The site on CopZ, a copper resistance protein from a Euryarchaeota archaeon, posed a problem of mixed chemistry. It ran from a helix through a short loop onto a sheet, with exposed methionine and isoleucine side chains set among charged and polar groups. A binder had to cover the greasy parts without stranding the polar ones. Here the binder was a 125-residue nanobody, and a script chose substitutions one at a time, each made on the best design so far. Nothing was measured: all structures were computed, and every effect on binding was a prediction drawn from the modelled interface.

Target sequence: MTIKHVVDIVGMTCGGCSGRLQKVLMEKSGIISAEVSHELGRATIHSTTSVTELDIRKIIQSTGFEMK

Starting nanobody: QVQLQESGGGLVQAGGSLRLSCAASGHTSSITNNGWFRQAPGKEREFVGAINVKNGGASYADSVKDRFTISRDNAKNTVYLEMNNLKPEDTAVYYCAAWSIITYGSDDTELHFYWGQGTQVTVSS

Predicted complex (target, then binder):
């Protein structure tokens, strides 16, 4: 039913940055929940099965962040 | 606890429109998202759409994108689903959902869902 994607993000240090990323992630079709923690440097996404981890990583990269 | 009550379901002709409402009550402060799921006869419950409570960002299943719109009235703790250009395959029981995010330790995050009892939408050809 749902898939969890966990992506570690390099250099995310402020709540404004995490909020912007969270909003961009939610704009993708099939996103049930997107949670971005600047404290952990991590995005956790719950999605439908049609959303791949590559889809998530492309979105994060497009916002200017690098991933581990 | 969170209680969810749906309304607005019914019978509609193909191409028609319906607006579903879902009022939330109880301990709603922990809720991060509202949304809608549906279950057609003989099928698994499927995601329809979600809206983030704080920023209003919405996501939809591909099958309903551009036809359905989710909105939320934060003052009323009410989420809406506006369904346009309805098709017979949209026939289902529609469930309002609300969920919170539960973190176990530093890296284990799960969703905790609250569900309404469902409202029937039937689209005839």

Residues are numbered sequentially along each chain, not by an antibody scheme. In the starting model, the nanobody's CDR2 and nearby framework met the target's helix and loop. Binder F47 lay against target G30, I31, I32 and T48, while binder S59, Y60, D62 and K65 hydrogen-bonded to the loop. CDR3 covered the sheet, with binder W99 on target I32, L111 on target S33 and H46, and D108 in a salt bridge with target K4.

The G57F variant, altered in CDR2, was predicted to bind better. The glycine had only grazed target M26, whereas phenylalanine lay against Q22, K23 and M26 on the helix. Binder S59 also traded a backbone hydrogen bond with target G30 for one with M26. A flat ring can cover both methionine and the hydrocarbon stems of glutamine and lysine, which probably explained the gain. G57F was carried forward.

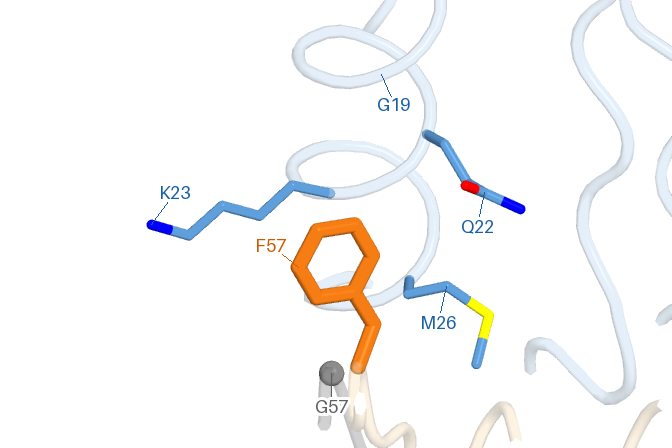
G57F beside target G19, Q22, K23 and M26, with the old side chain in gray, the new one in orange and target residues in blue. In every panel, a dashed line is a polar contact in that particular model; a bond that most other predictions lack is treated as absent in the text.

The S59Y variant, also in CDR2, was judged a far weaker binder in the model. Serine had hydrogen-bonded to the backbone of target M26, K28 and I31. Tyrosine instead rested on M26 and I32 and bonded to the I32 backbone. The pose shifted, and binder F47 came away from target G30 and I31. The ring was apparently too large for a spot where a short hydroxyl reached the loop backbone.

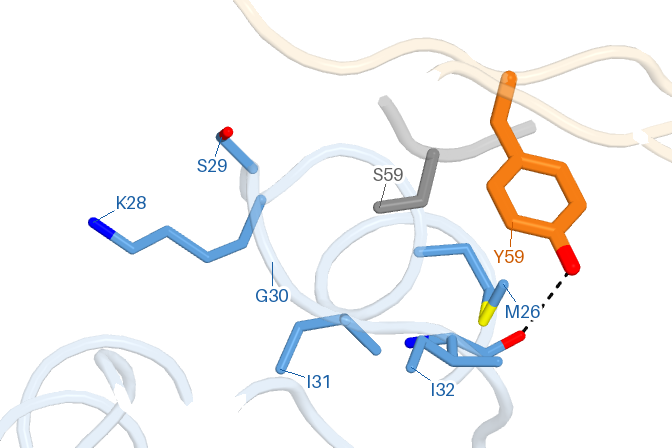
S59Y with target M26 and the stretch from K28 to I32.

The model suggested that A58T likely had no effect on binding. This CDR2 alanine had brushed target M26, and threonine only skimmed M26 and E27, so its added methyl and hydroxyl found little to do. Binder A50 lost its contact with target I32 at no evident cost. Alanine was retained.

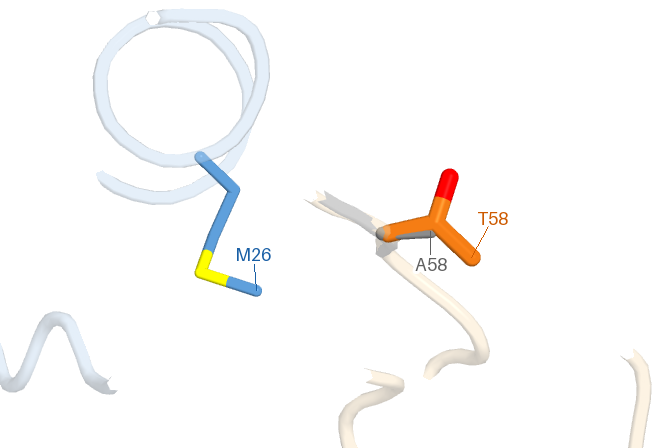
A58T near target M26.

The predicted affinity of S106E, in CDR3, came out even with the best design so far. Neither serine nor glutamate kept up any contact with the target. The new charge presumably stayed in water, and the substitution was not kept.

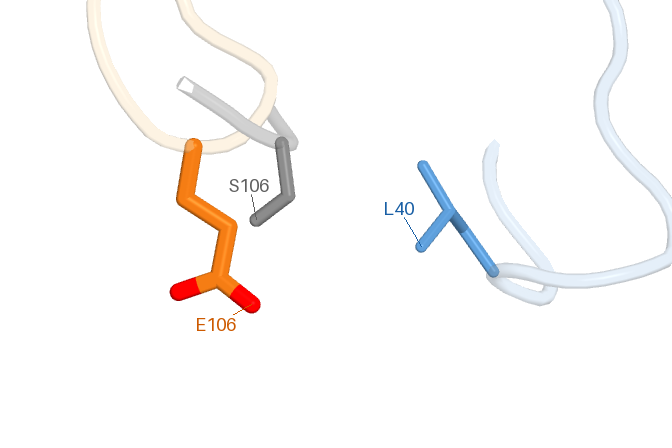
S106E with target L40.

Variant S106A behaved in the model as an equivalent binder. Where serine had no lasting partner, alanine just reached target L40. A methyl group glancing off a leucine probably buried too little surface to matter, and S106 stayed.

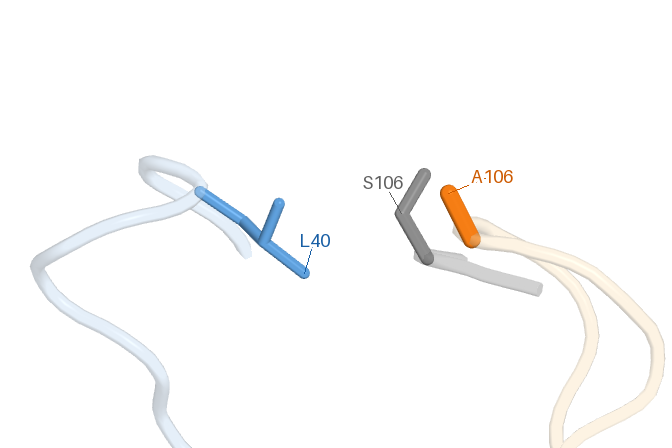
S106A near target L40.

Carrying F57Q, the nanobody was expected to be a far weaker binder. Glutamine still lay against target K23 and M26 but lost the contact that phenylalanine had made with Q22, and binder A50 slipped off target I32. Reaching the helix was evidently not enough: a narrow, flexible, polar side chain seemed a poor replacement for a broad ring. F57 remained.

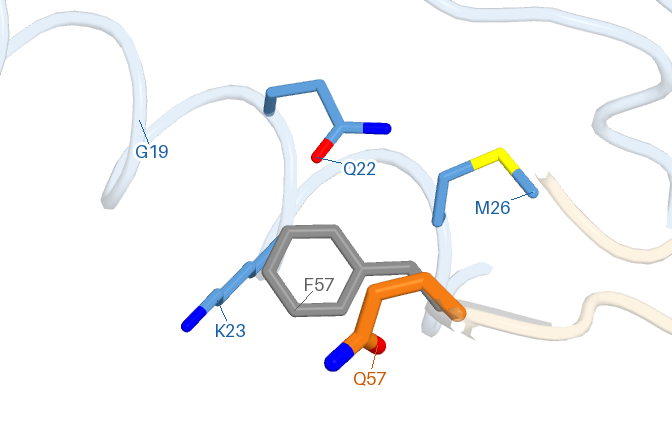
F57Q beside target G19, Q22, K23 and M26.

For N33L, in CDR1, predicted binding held steady. Asparagine had been at the fringe of target I32 and S33, and leucine settled against S33. Binder W99 gained a hydrogen bond to the target I32 backbone, while binder A50 lost its hold on that residue. Extra nonpolar bulk against a small polar residue apparently offered no net benefit, and leucine was not adopted.

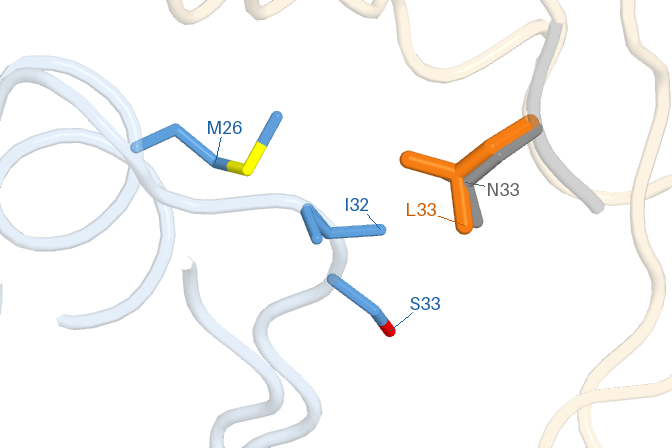
N33L with target M26, I32 and S33.

The D107G variant, in CDR3, was computed to bind about as well as the best design so far. Aspartate and glycine alike made only marginal contact with target R42. An acid near an arginine can look important, but exposed charge pairs compete with water, and this one seemed to contribute little. D107 was left in place.

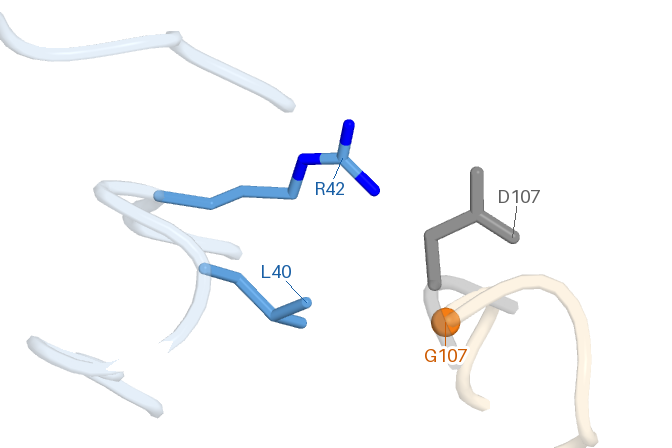
D107G near target L40 and R42.

According to the model, F57Y probably left binding unchanged. Tyrosine covered target Q22, K23 and M26 just as phenylalanine had, and its hydroxyl added no hydrogen bond. Together with the glycine and glutamine results, this pointed to the aromatic ring as the useful feature. Phenylalanine was kept.

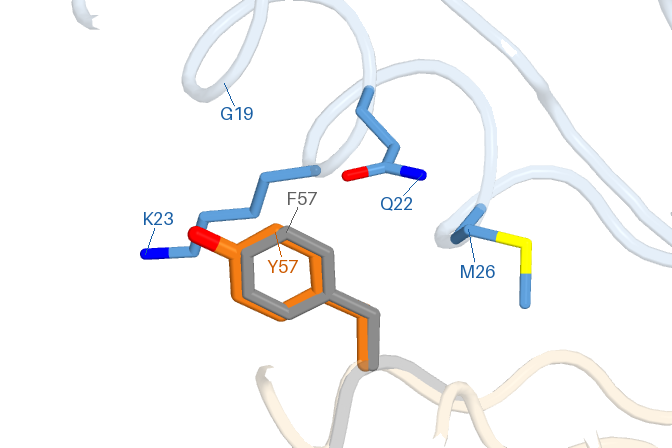
F57Y beside target G19, Q22, K23 and M26.

The predicted affinity of L111H, in CDR3, came out far behind. Leucine had rested on H46 in the target's sheet. With histidine, the model could not place the nanobody reliably, so there were no new contacts to interpret. A flat, polar ring may have been unable to reproduce leucine's nonpolar fit.

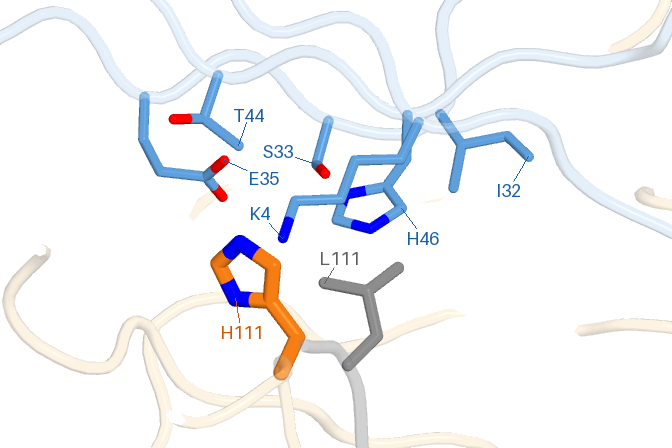
L111H with target K4, I32, S33, E35, T44 and H46.

Variant L111I was modelled as a severely compromised binder. Again no dependable arrangement of the complex emerged in place of the one with leucine on target H46. Isoleucine is as large and about as hydrophobic as leucine but branches nearer the backbone, which suggested that shape mattered here as well as greasiness. L111 stayed.

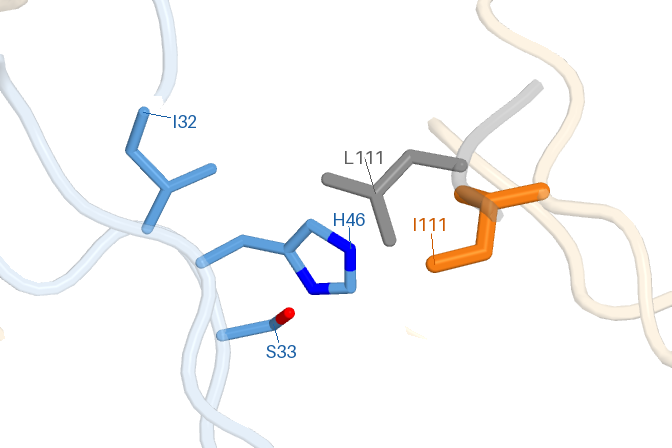
L111I laid onto the earlier design's pose, with target I32, S33 and H46.

With N33Y, the nanobody was predicted to be a stronger binder. Where asparagine had hardly reached target I32 and S33, tyrosine pressed against M26 and S33 and hydrogen-bonded to E35 and the backbone of A34. The binder's W99 gained its bond to the target I32 backbone and A50 lost its I32 contact, but both changes had also accompanied the neutral N33L. The likelier cause was therefore tyrosine itself, with a ring to cover methionine and a hydroxyl to meet the strand's polar groups. N33Y joined G57F in the best design so far.

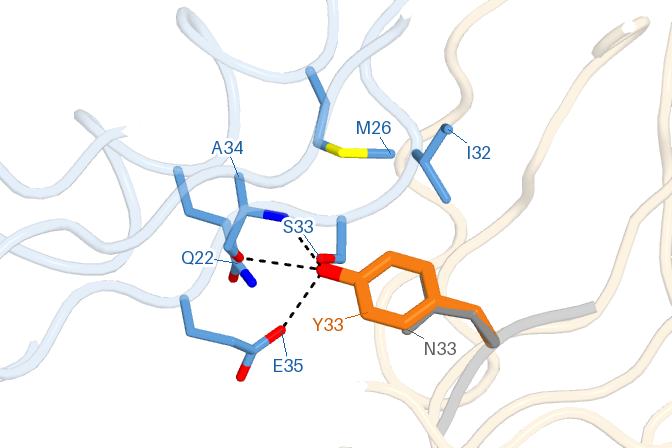
N33Y with target Q22, M26, I32, S33, A34 and E35.

For A50L, in CDR2, predicted binding deteriorated sharply. Alanine had sat just within reach of target M26, I31 and I32, and leucine pushed against M26 and I32. New contacts formed with target E27 and S29, but binder Y33 lost its hydrogen bonds to target A34 and E35, and binder F47 left target I31. Filling this apparent gap seemed to displace more valuable neighbors, so A50 was retained.

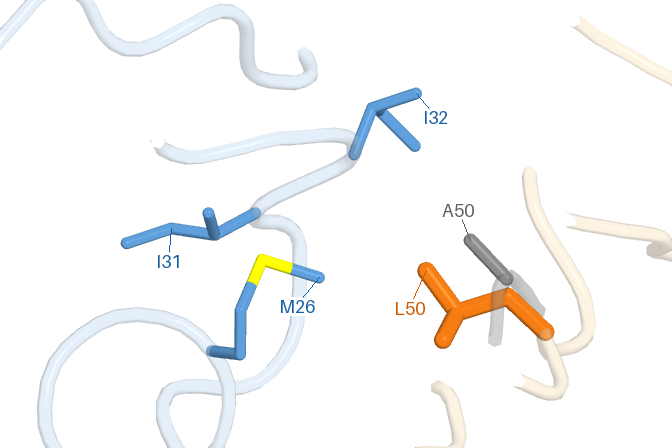
A50L near target M26, I31 and I32.

The L111S variant was judged worse in the model, though the drop was less severe than with histidine or isoleucine. Serine merely brushed target S33 and H46, and an added contact between binder Y33 and target E35 did not compensate. The small side chain probably fitted without strain but gave up leucine's cover of H46.

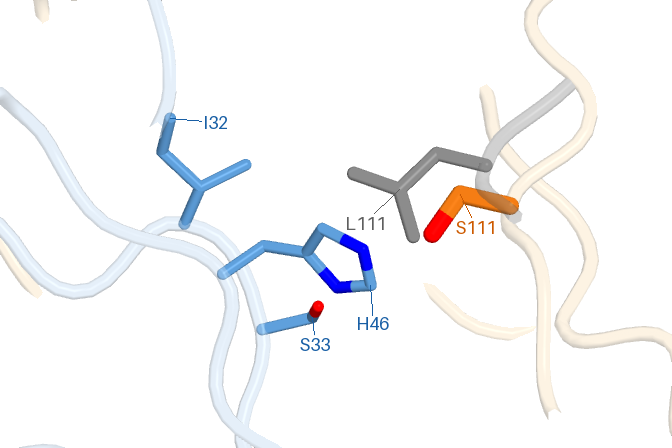
L111S with target I32, S33 and H46.

By the model's account, E110D, in CDR3, likely made no difference to binding. Glutamate had no persistent contact with the target, and aspartate only grazed H46. Shortening an acid at the margin of the interface changed little, and E110 was kept.

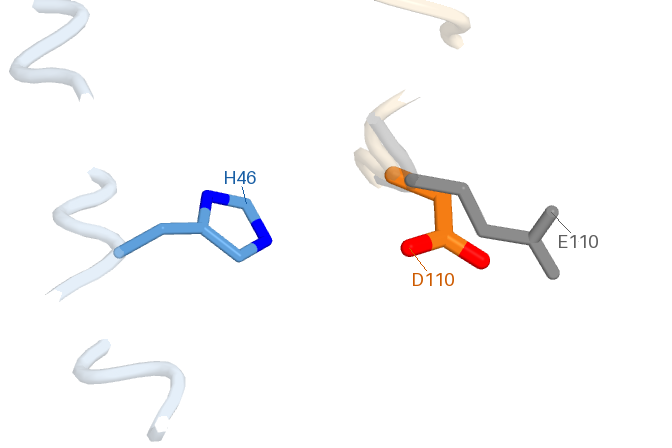
E110D near target H46.

The computed affinity of S106D came out level with the best design so far. Like serine, aspartate found no steady partner on the target. As with glutamate and alanine, the position appeared too peripheral to matter, and serine remained.

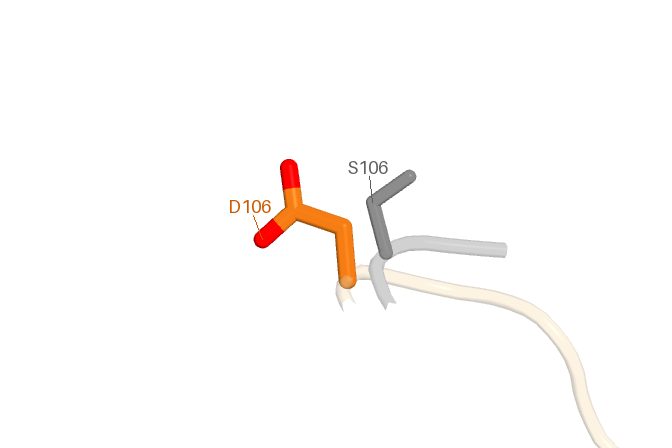
S106D, with no target residue close enough to be drawn.

Variant A58T, now made with Y33 present, behaved in the model as an equivalent binder. Both alanine and threonine only skimmed target M26 and E27. The change in CDR1 had evidently opened no new role for this position, and A58 stayed.

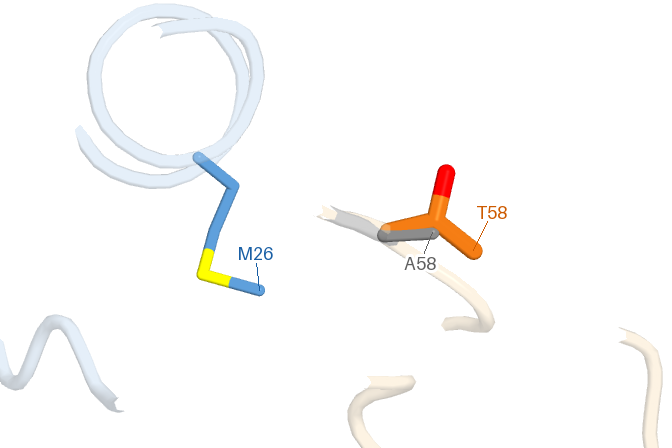
A58T in the Y33 background, near target M26.

Carrying L111R, the nanobody was expected to bind far more weakly. Arginine kept leucine's contact with target H46 and added a hydrogen bond to target T2, while binder W99 lost its bond to the target I32 backbone. The contacts alone did not explain so large a drop. A long, charged side chain may simply have suited this space poorly, consistent with a need for leucine's particular nonpolar shape.

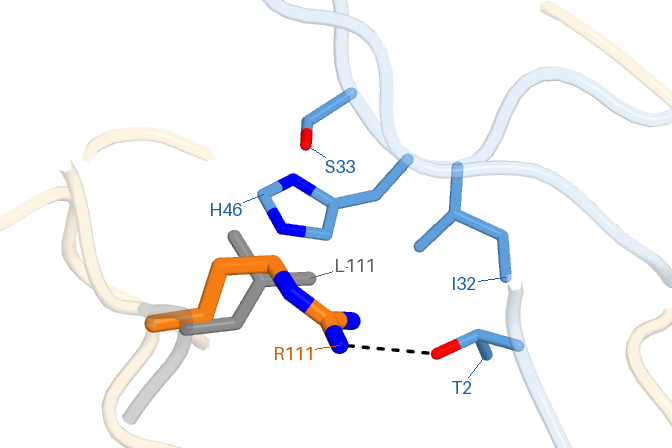
L111R with target T2, I32, S33 and H46.

The best design overall carried G57F and N33Y. It was predicted to bind far better than the starting nanobody, and its interface was modelled with confidence.

Final nanobody: QVQLQESGGGLVQAGGSLRLSCAASGHTSSITYNGWFRQAPGKEREFVGAINVKNGFASYADSVKDRFTISRDNAKNTVYLEMNNLKPEDTAVYYCAAWSIITYGSDDTELHFYWGQGTQVTVSS

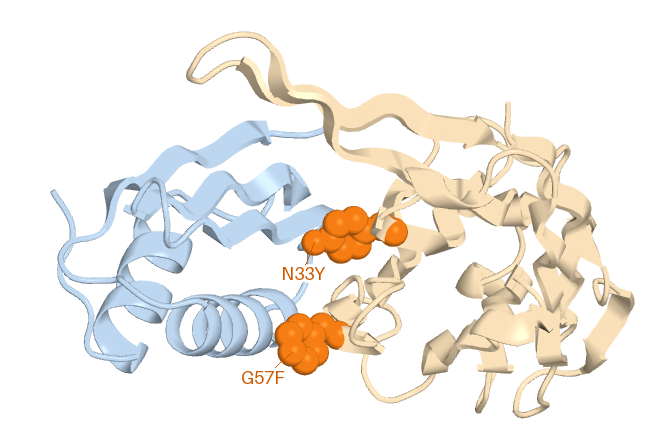
The whole final complex, with the target in pale blue, the nanobody in pale orange and the side chains that differ from the start as orange spheres.

Against this target, the predictions favored aromatic rings around its exposed M26. At binder position 57, phenylalanine or tyrosine covered that residue along with Q22 and K23. At binder position 33, tyrosine combined contact with M26 and hydrogen bonds to target A34 and E35. They also favored keeping a small serine at 59 to bond with the target's backbone, a small alanine at 50, and leucine at 111 against target H46.

The rest of the modelled interface was never varied, so its preferences remained untested. It included binder F47 and W99 on target I32, I101 on target E35, hydrogen bonds from N55 to the target's helix and from Y60, D62 and K65 to its loop, and D108 and T109 at target K4. Binder positions 58, 106, 107 and 110 were indifferent to the substitutions tried, although D107 formed a salt bridge with target R42 in the final model. The predictions argued against added bulk at 50 or 59, against losing the ring at 57, and against replacing L111, even with its isomer isoleucine.